# Editing a minibinder against guanosine-3',5'-bis(diphosphate) 3'-pyrophosphohydrolase

Target sequence: MYSEDVERAIRVALHAHDGQTRKGSADPYVVHPIHIALVLTRHGAPDHVVQAGLLHDVVEDCDGWDVERIEAEFGAEVAEIVAELTEDKTRSWEERKRAGIEKVATMSADAATVKAADKLHNLSSMVRDLARSESPDAFWSHFNGGRDRTLSMARELVEALAPRVGEDLARSLRATVDMLASIDRERRA

Starting binder: RSLKEYFEFLLSLLDQFDALLEEYAKRSESGGMSKEEREEYLEEYEQRADQFEEALEELARELKQ

Every structure and outcome here is a computational prediction, not a laboratory measurement.

## Y24W

Binder Y24, in helix 1, rests against target M179. The Y24W form is predicted to grip about as tightly as the parent, meaning the best design so far. Tryptophan also reaches target D178 and S182, but the wider contact seems to add little. The parent changes only when a candidate improves on it.

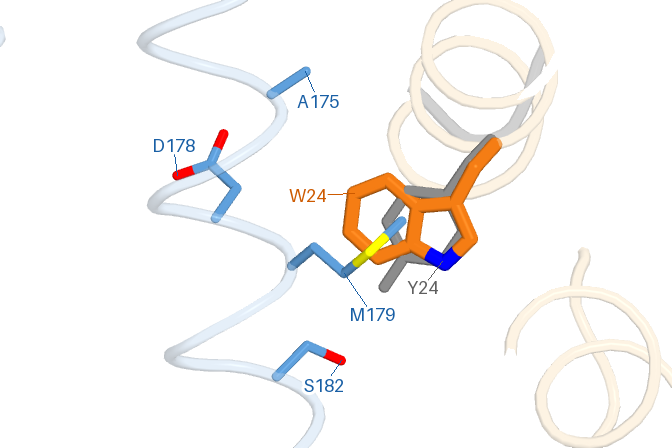
Y24W near target M179 and S182, with the old side chain gray, the new orange and target residues blue. These views use one predicted model apiece and draw its polar contacts as dashes; the description keeps to bonds found in a majority of the models.

## Y24F

This edit removes the hydroxyl from the same tyrosine beside target M179. Predicted binding is essentially unchanged. Phenylalanine keeps that contact, suggesting the ring is enough in this parent.

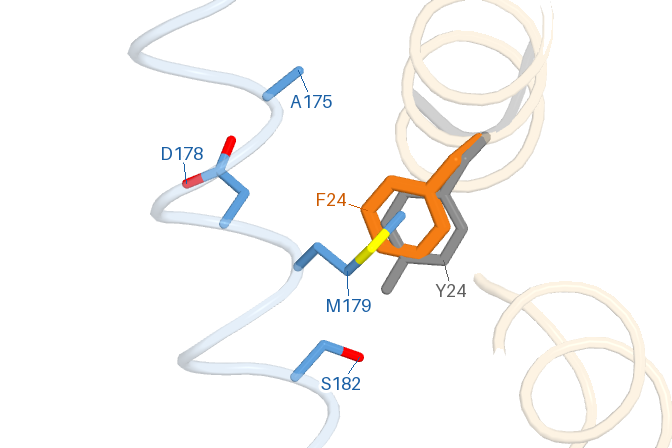
Y24F near target M179 and S182.

## L10D

Binder L10, in helix 1, touches target L38. With L10D in place, the binder is predicted to match the parent. Aspartate still meets that leucine, and tolerance of a charge suggests the position relies little on hydrophobic contact.

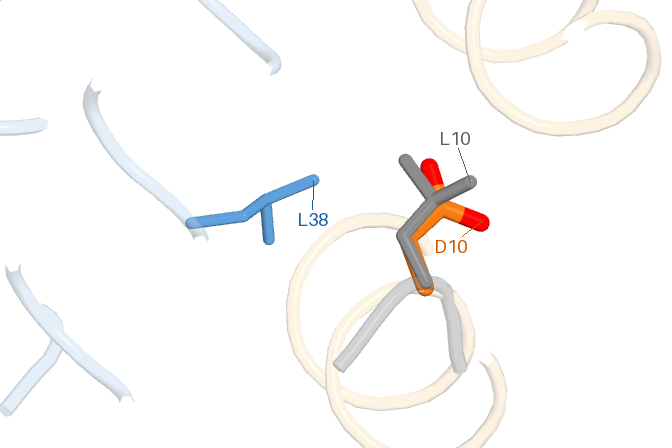
L10D beside target L38.

## L11I/L42I/Y45W/E57D

In helix 1, binder L11 contacts target L38 and T41. In helix 2, L42 meets target A131 and I183, Y45 hydrogen-bonds to target S124 and touches V127 and M179, and E57 lies by target D27 and P28. With these edits, predicted engagement is worse than the parent's.

I11 loses target L38, I42 loses target A131, and D57 loses target P28. W45 gives up the hydrogen bond and target M179. Poorer fit probably outweighs gains elsewhere, though no single edit can be blamed.

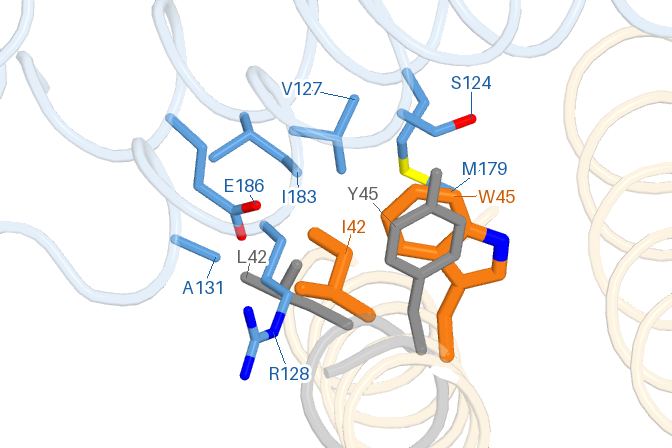
Y45W and L42I near target S124, V127, M179 and I183.

## L14I

Binder L14, in helix 1, lies against target L38, V39 and R42. The L14I form is expected to hold about as tightly as the parent. Isoleucine trades target V39 for H35, apparently an even exchange.

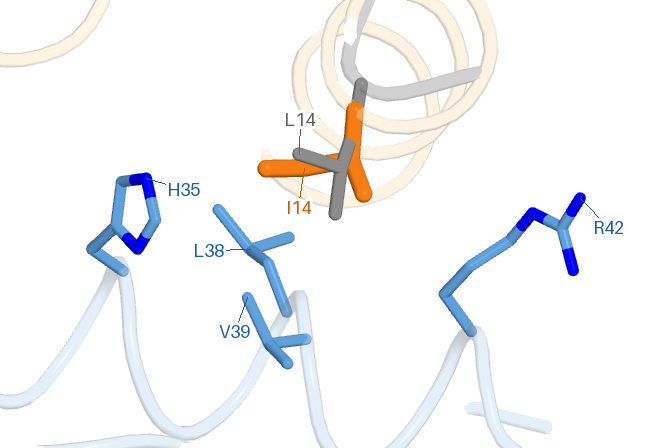
L14I among target H35, L38, V39 and R42.

## L11N

Binder L11 offers a hydrophobic side chain to target L38 and T41. For L11N, the computed change in binding is a large decrease. The complex cannot be modelled with confidence, so the new contacts are unknown. A polar amide plausibly suits this nonpolar contact poorly.

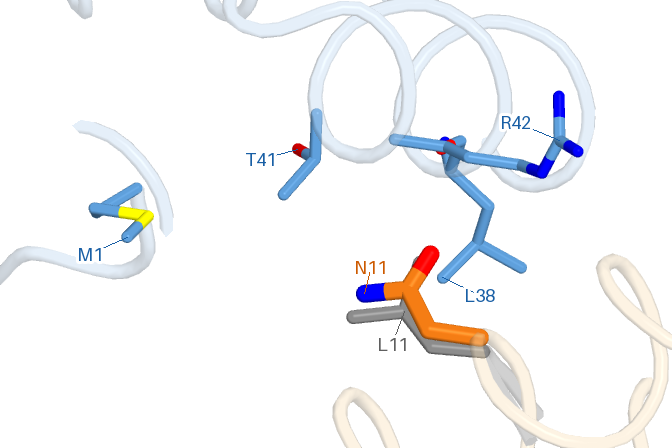
L11N near target L38, T41 and R42.

## L3H/E22V/R38K/L42V

In helix 1, binder L3 touches target Y2, E7 and I10, while E22 forms a salt bridge with target R171. In helix 2, R38 bonds with target S182 and E186, and L42 meets target A131 and I183. With these edits, the binder is predicted to outperform the parent, and it becomes the new parent.

H3 keeps only target Y2, V22 grazes target R171, K38 retains the bridge to target E186, and V42 keeps target I183. Elsewhere, binder D18, L21 and Y24 gain contacts with target S172, M179 and S182, respectively. The binder may be settling into a better position, but the credit belongs to the whole set.

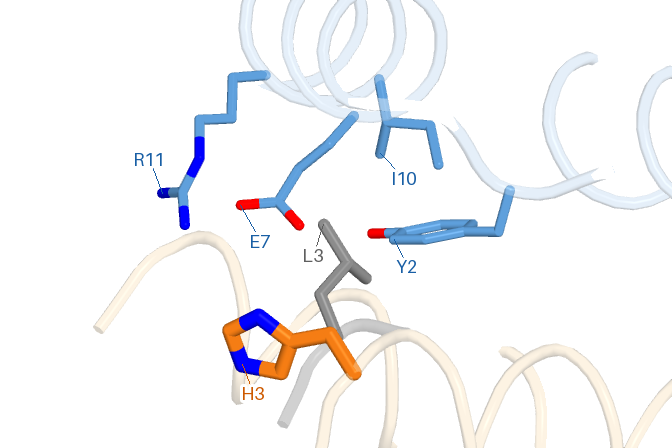
L3H near target Y2, E7 and I10.

## L21I/V42F/Y45G/E57D

Binder L21, in helix 1, contacts target S172, A175, T176 and M179, and V42 touches target I183. Binder Y45 spans target S124, V127 and M179, while E57 sits by target D27 and P28. The modelled candidate engages the target less well than the parent.

I21 keeps target A175 and M179, and F42 adds target M179, but G45 and D57 make no lasting contact. Glycine removes the ring and tends to destabilize helices, making it a plausible but unproven cause.

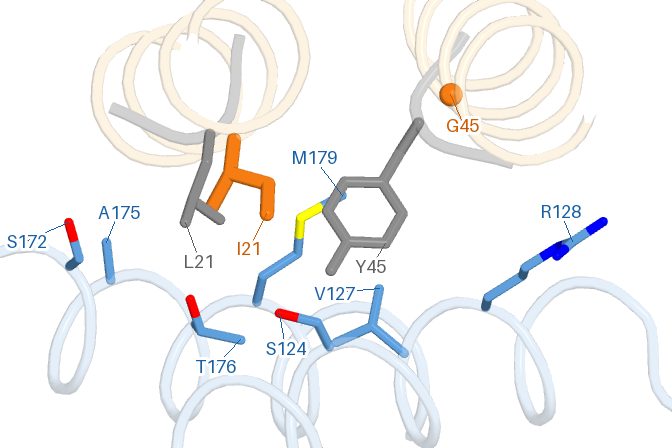
L21I and Y45G near target S124, V127, A175 and M179.

## K4F/L21M/V42T/E53F

Binder K4, early in helix 1, touches target Y2, L21 lies around target A175, and V42 meets target I183. In helix 2, E53 hydrogen-bonds to target H121 near the like-charged target D27. The edited form is predicted to grip far less tightly.

F4 keeps its contact, M21 loses target S172, and T42 adds target A131. F53 exchanges its hydrogen bond for contact with target V31 and R128, while binder L56 loses target H35 and L38. Disturbed packing along helix 2 may contribute.

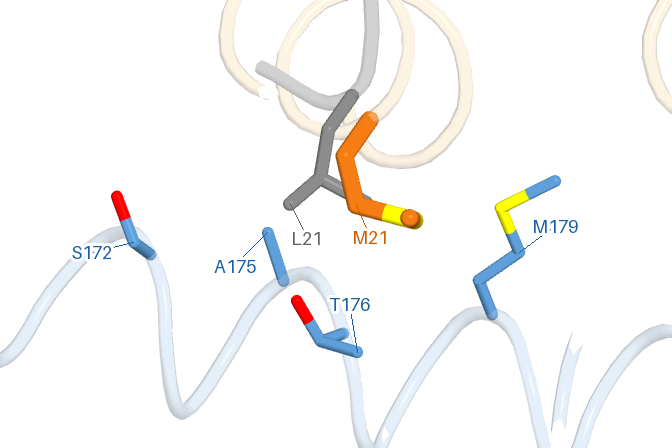
L21M near target S172, A175, T176 and M179.

## A25L

Binder A25, in helix 1, faces target A175. For A25L, computed binding decreases. Leucine finds no new partner, and binder Y24 loses its packing against target S182, so the added bulk may displace its neighbor.

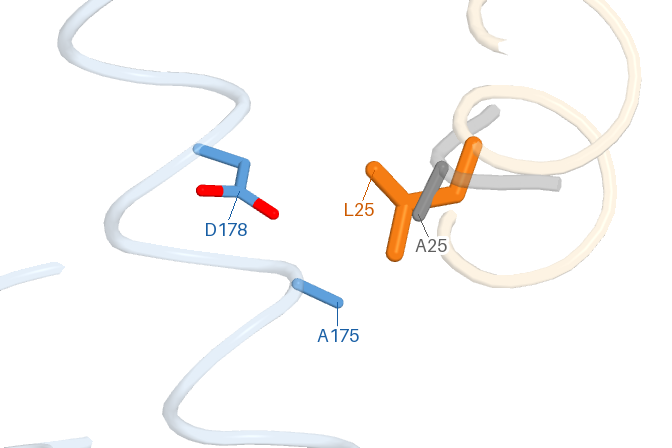
A25L beside target A175 and D178.

## L11A

Binder L11 now contacts target L38, T41 and R42. With L11A in place, the binder is predicted to fall far short of the parent. Alanine only brushes target L38 and R42. Together with L11N, this suggests a need for both bulk and hydrophobicity.

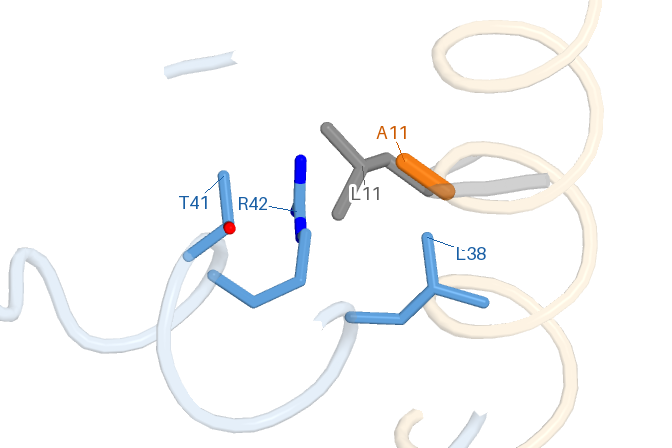
L11A near target L38, T41 and R42.

## F52A

Binder F52, in helix 2, leans on target H35 and L38. With F52A, predicted engagement is worse than the parent's. Alanine has no stable target contact, probably because it cannot span the space the ring fills.

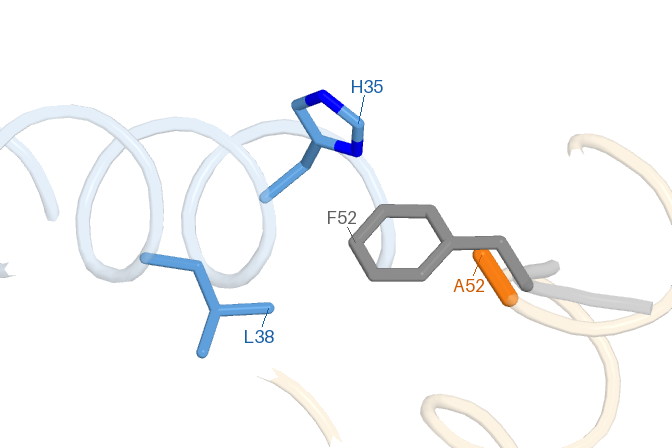
F52A near target H35 and L38.

## H3K

Binder H3 touches target Y2. The H3K form is expected to grip less tightly. Lysine preserves that contact but brings a positive charge near target R11, so repulsion is a likely reason.

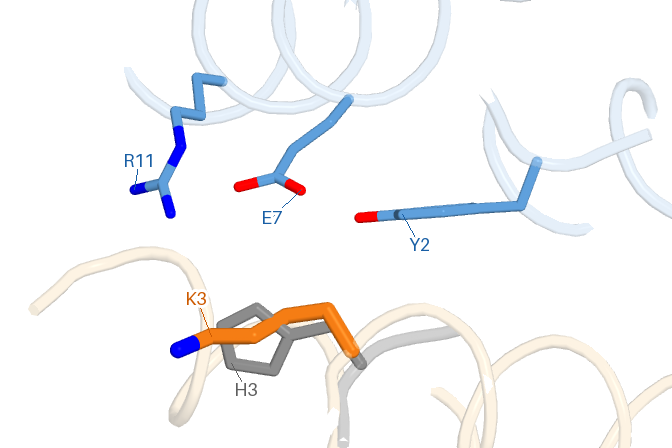
H3K near target Y2, E7 and R11.

## Y45M

Binder Y45 hydrogen-bonds to the backbone of target S124 and rests on V127 and M179. The predicted effect of Y45M is a decrease in binding. Methionine retains only target M179, suggesting that a flexible hydrophobic chain cannot replace the ring and its hydroxyl.

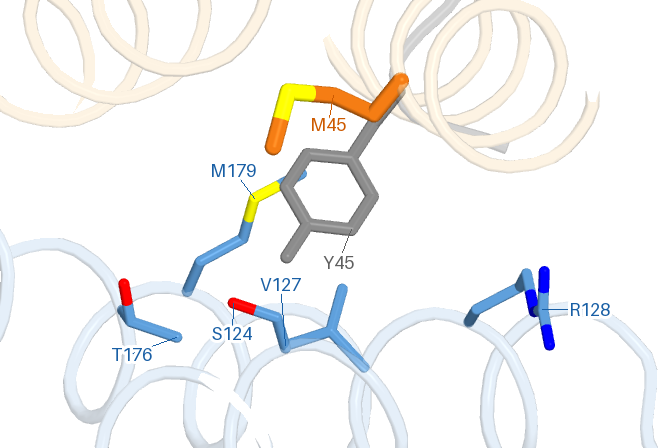
Y45M near target S124, V127 and M179.

## L59F

Binder L59, late in helix 2, scarcely reaches target I34. With L59F in place, the binder is predicted to outperform the parent, and the edit carries forward. Phenylalanine contacts target Y2, I10 and I34, apparently filling a hydrophobic space that leucine leaves open.

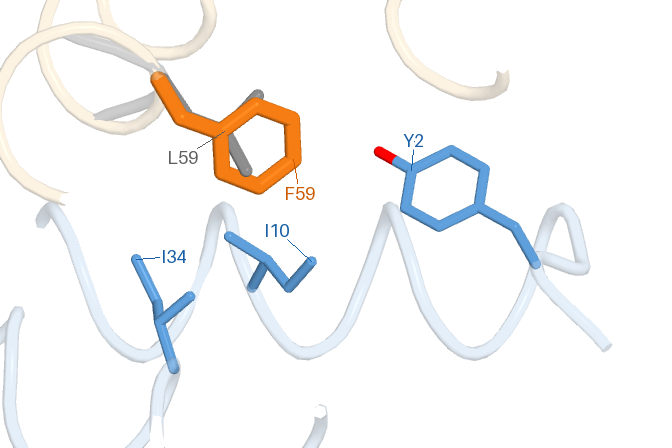
L59F among target Y2, I10 and I34.

## L21I

Binder L21 lies against target S172, A175, T176 and M179. With L21I alone, predicted engagement is better than the parent's, and this edit also carries forward.

Isoleucine touches only target A175 and T176, so the contacts do not explain the gain. Its earlier appearance in a weaker candidate shows that a combination says little about each member.

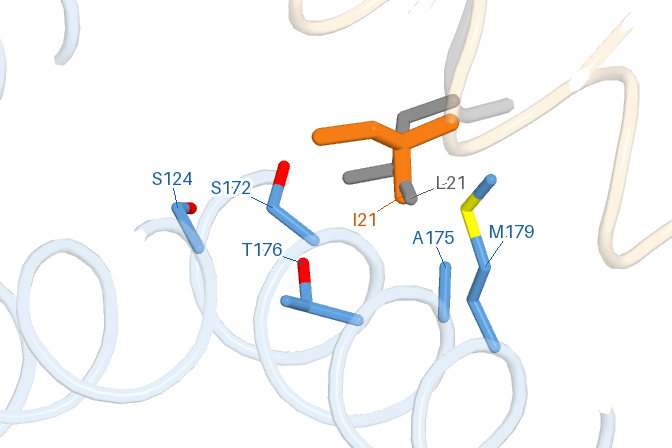
L21I near target S172, A175, T176 and M179.

## L10G/F52W/F59I/K64D

Binder L10 touches target L38, F52 meets target H35 and L38, and F59 covers target Y2, I10 and I34. At the end of helix 2, K64 forms a salt bridge with target D18. The edited form is predicted to grip far less tightly, so the parent stays.

W52 adds a hydrogen bond to target H35, but G10 hardly reaches the target, I59 keeps only target I34, and D64 loses the bridge. These losses may add up, although their shares cannot be separated.

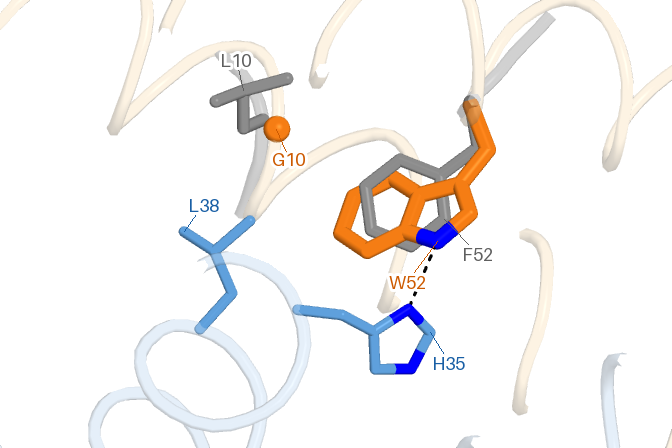
F52W and L10G near target H35 and L38.

## The design with L3H/L21I/E22V/R38K/L42V/L59F

The best design has a confidently modelled interface and is predicted to bind far better than the start.

Final binder: RSHKEYFEFLLSLLDQFDALIVEYAKRSESGGMSKEEKEEYVEEYEQRADQFEEALEEFARELKQ

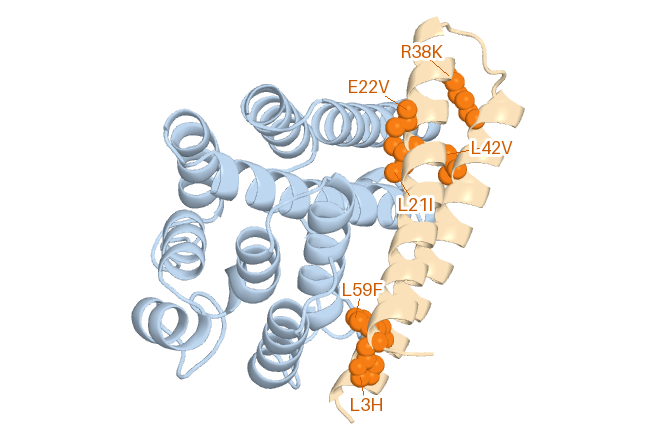
The final complex, with the target pale blue, the binder pale orange and changed side chains as orange spheres.

The predictions favor substantial hydrophobic side chains on both binder helices: L11 against target L38, T41 and R42, F52 against target H35 and L38, and F59 against target Y2, I10 and I34. They also favor tyrosine at binder position 45, reaching the backbone of target S124, and isoleucine at 21, against target A175 and T176. Binder H3, V22, K38 and V42 are favored as a group. Salt bridges to target D18, R42, R132 and E186 accompany this packing, though none is tested alone.

Binder positions 10, 14 and 24 tolerate the single edits tried. The predictions argue against small or polar residues at binder position 11, removing the ring at 45 or 52, adding bulk at 25, and placing a positive charge at 3, near target R11.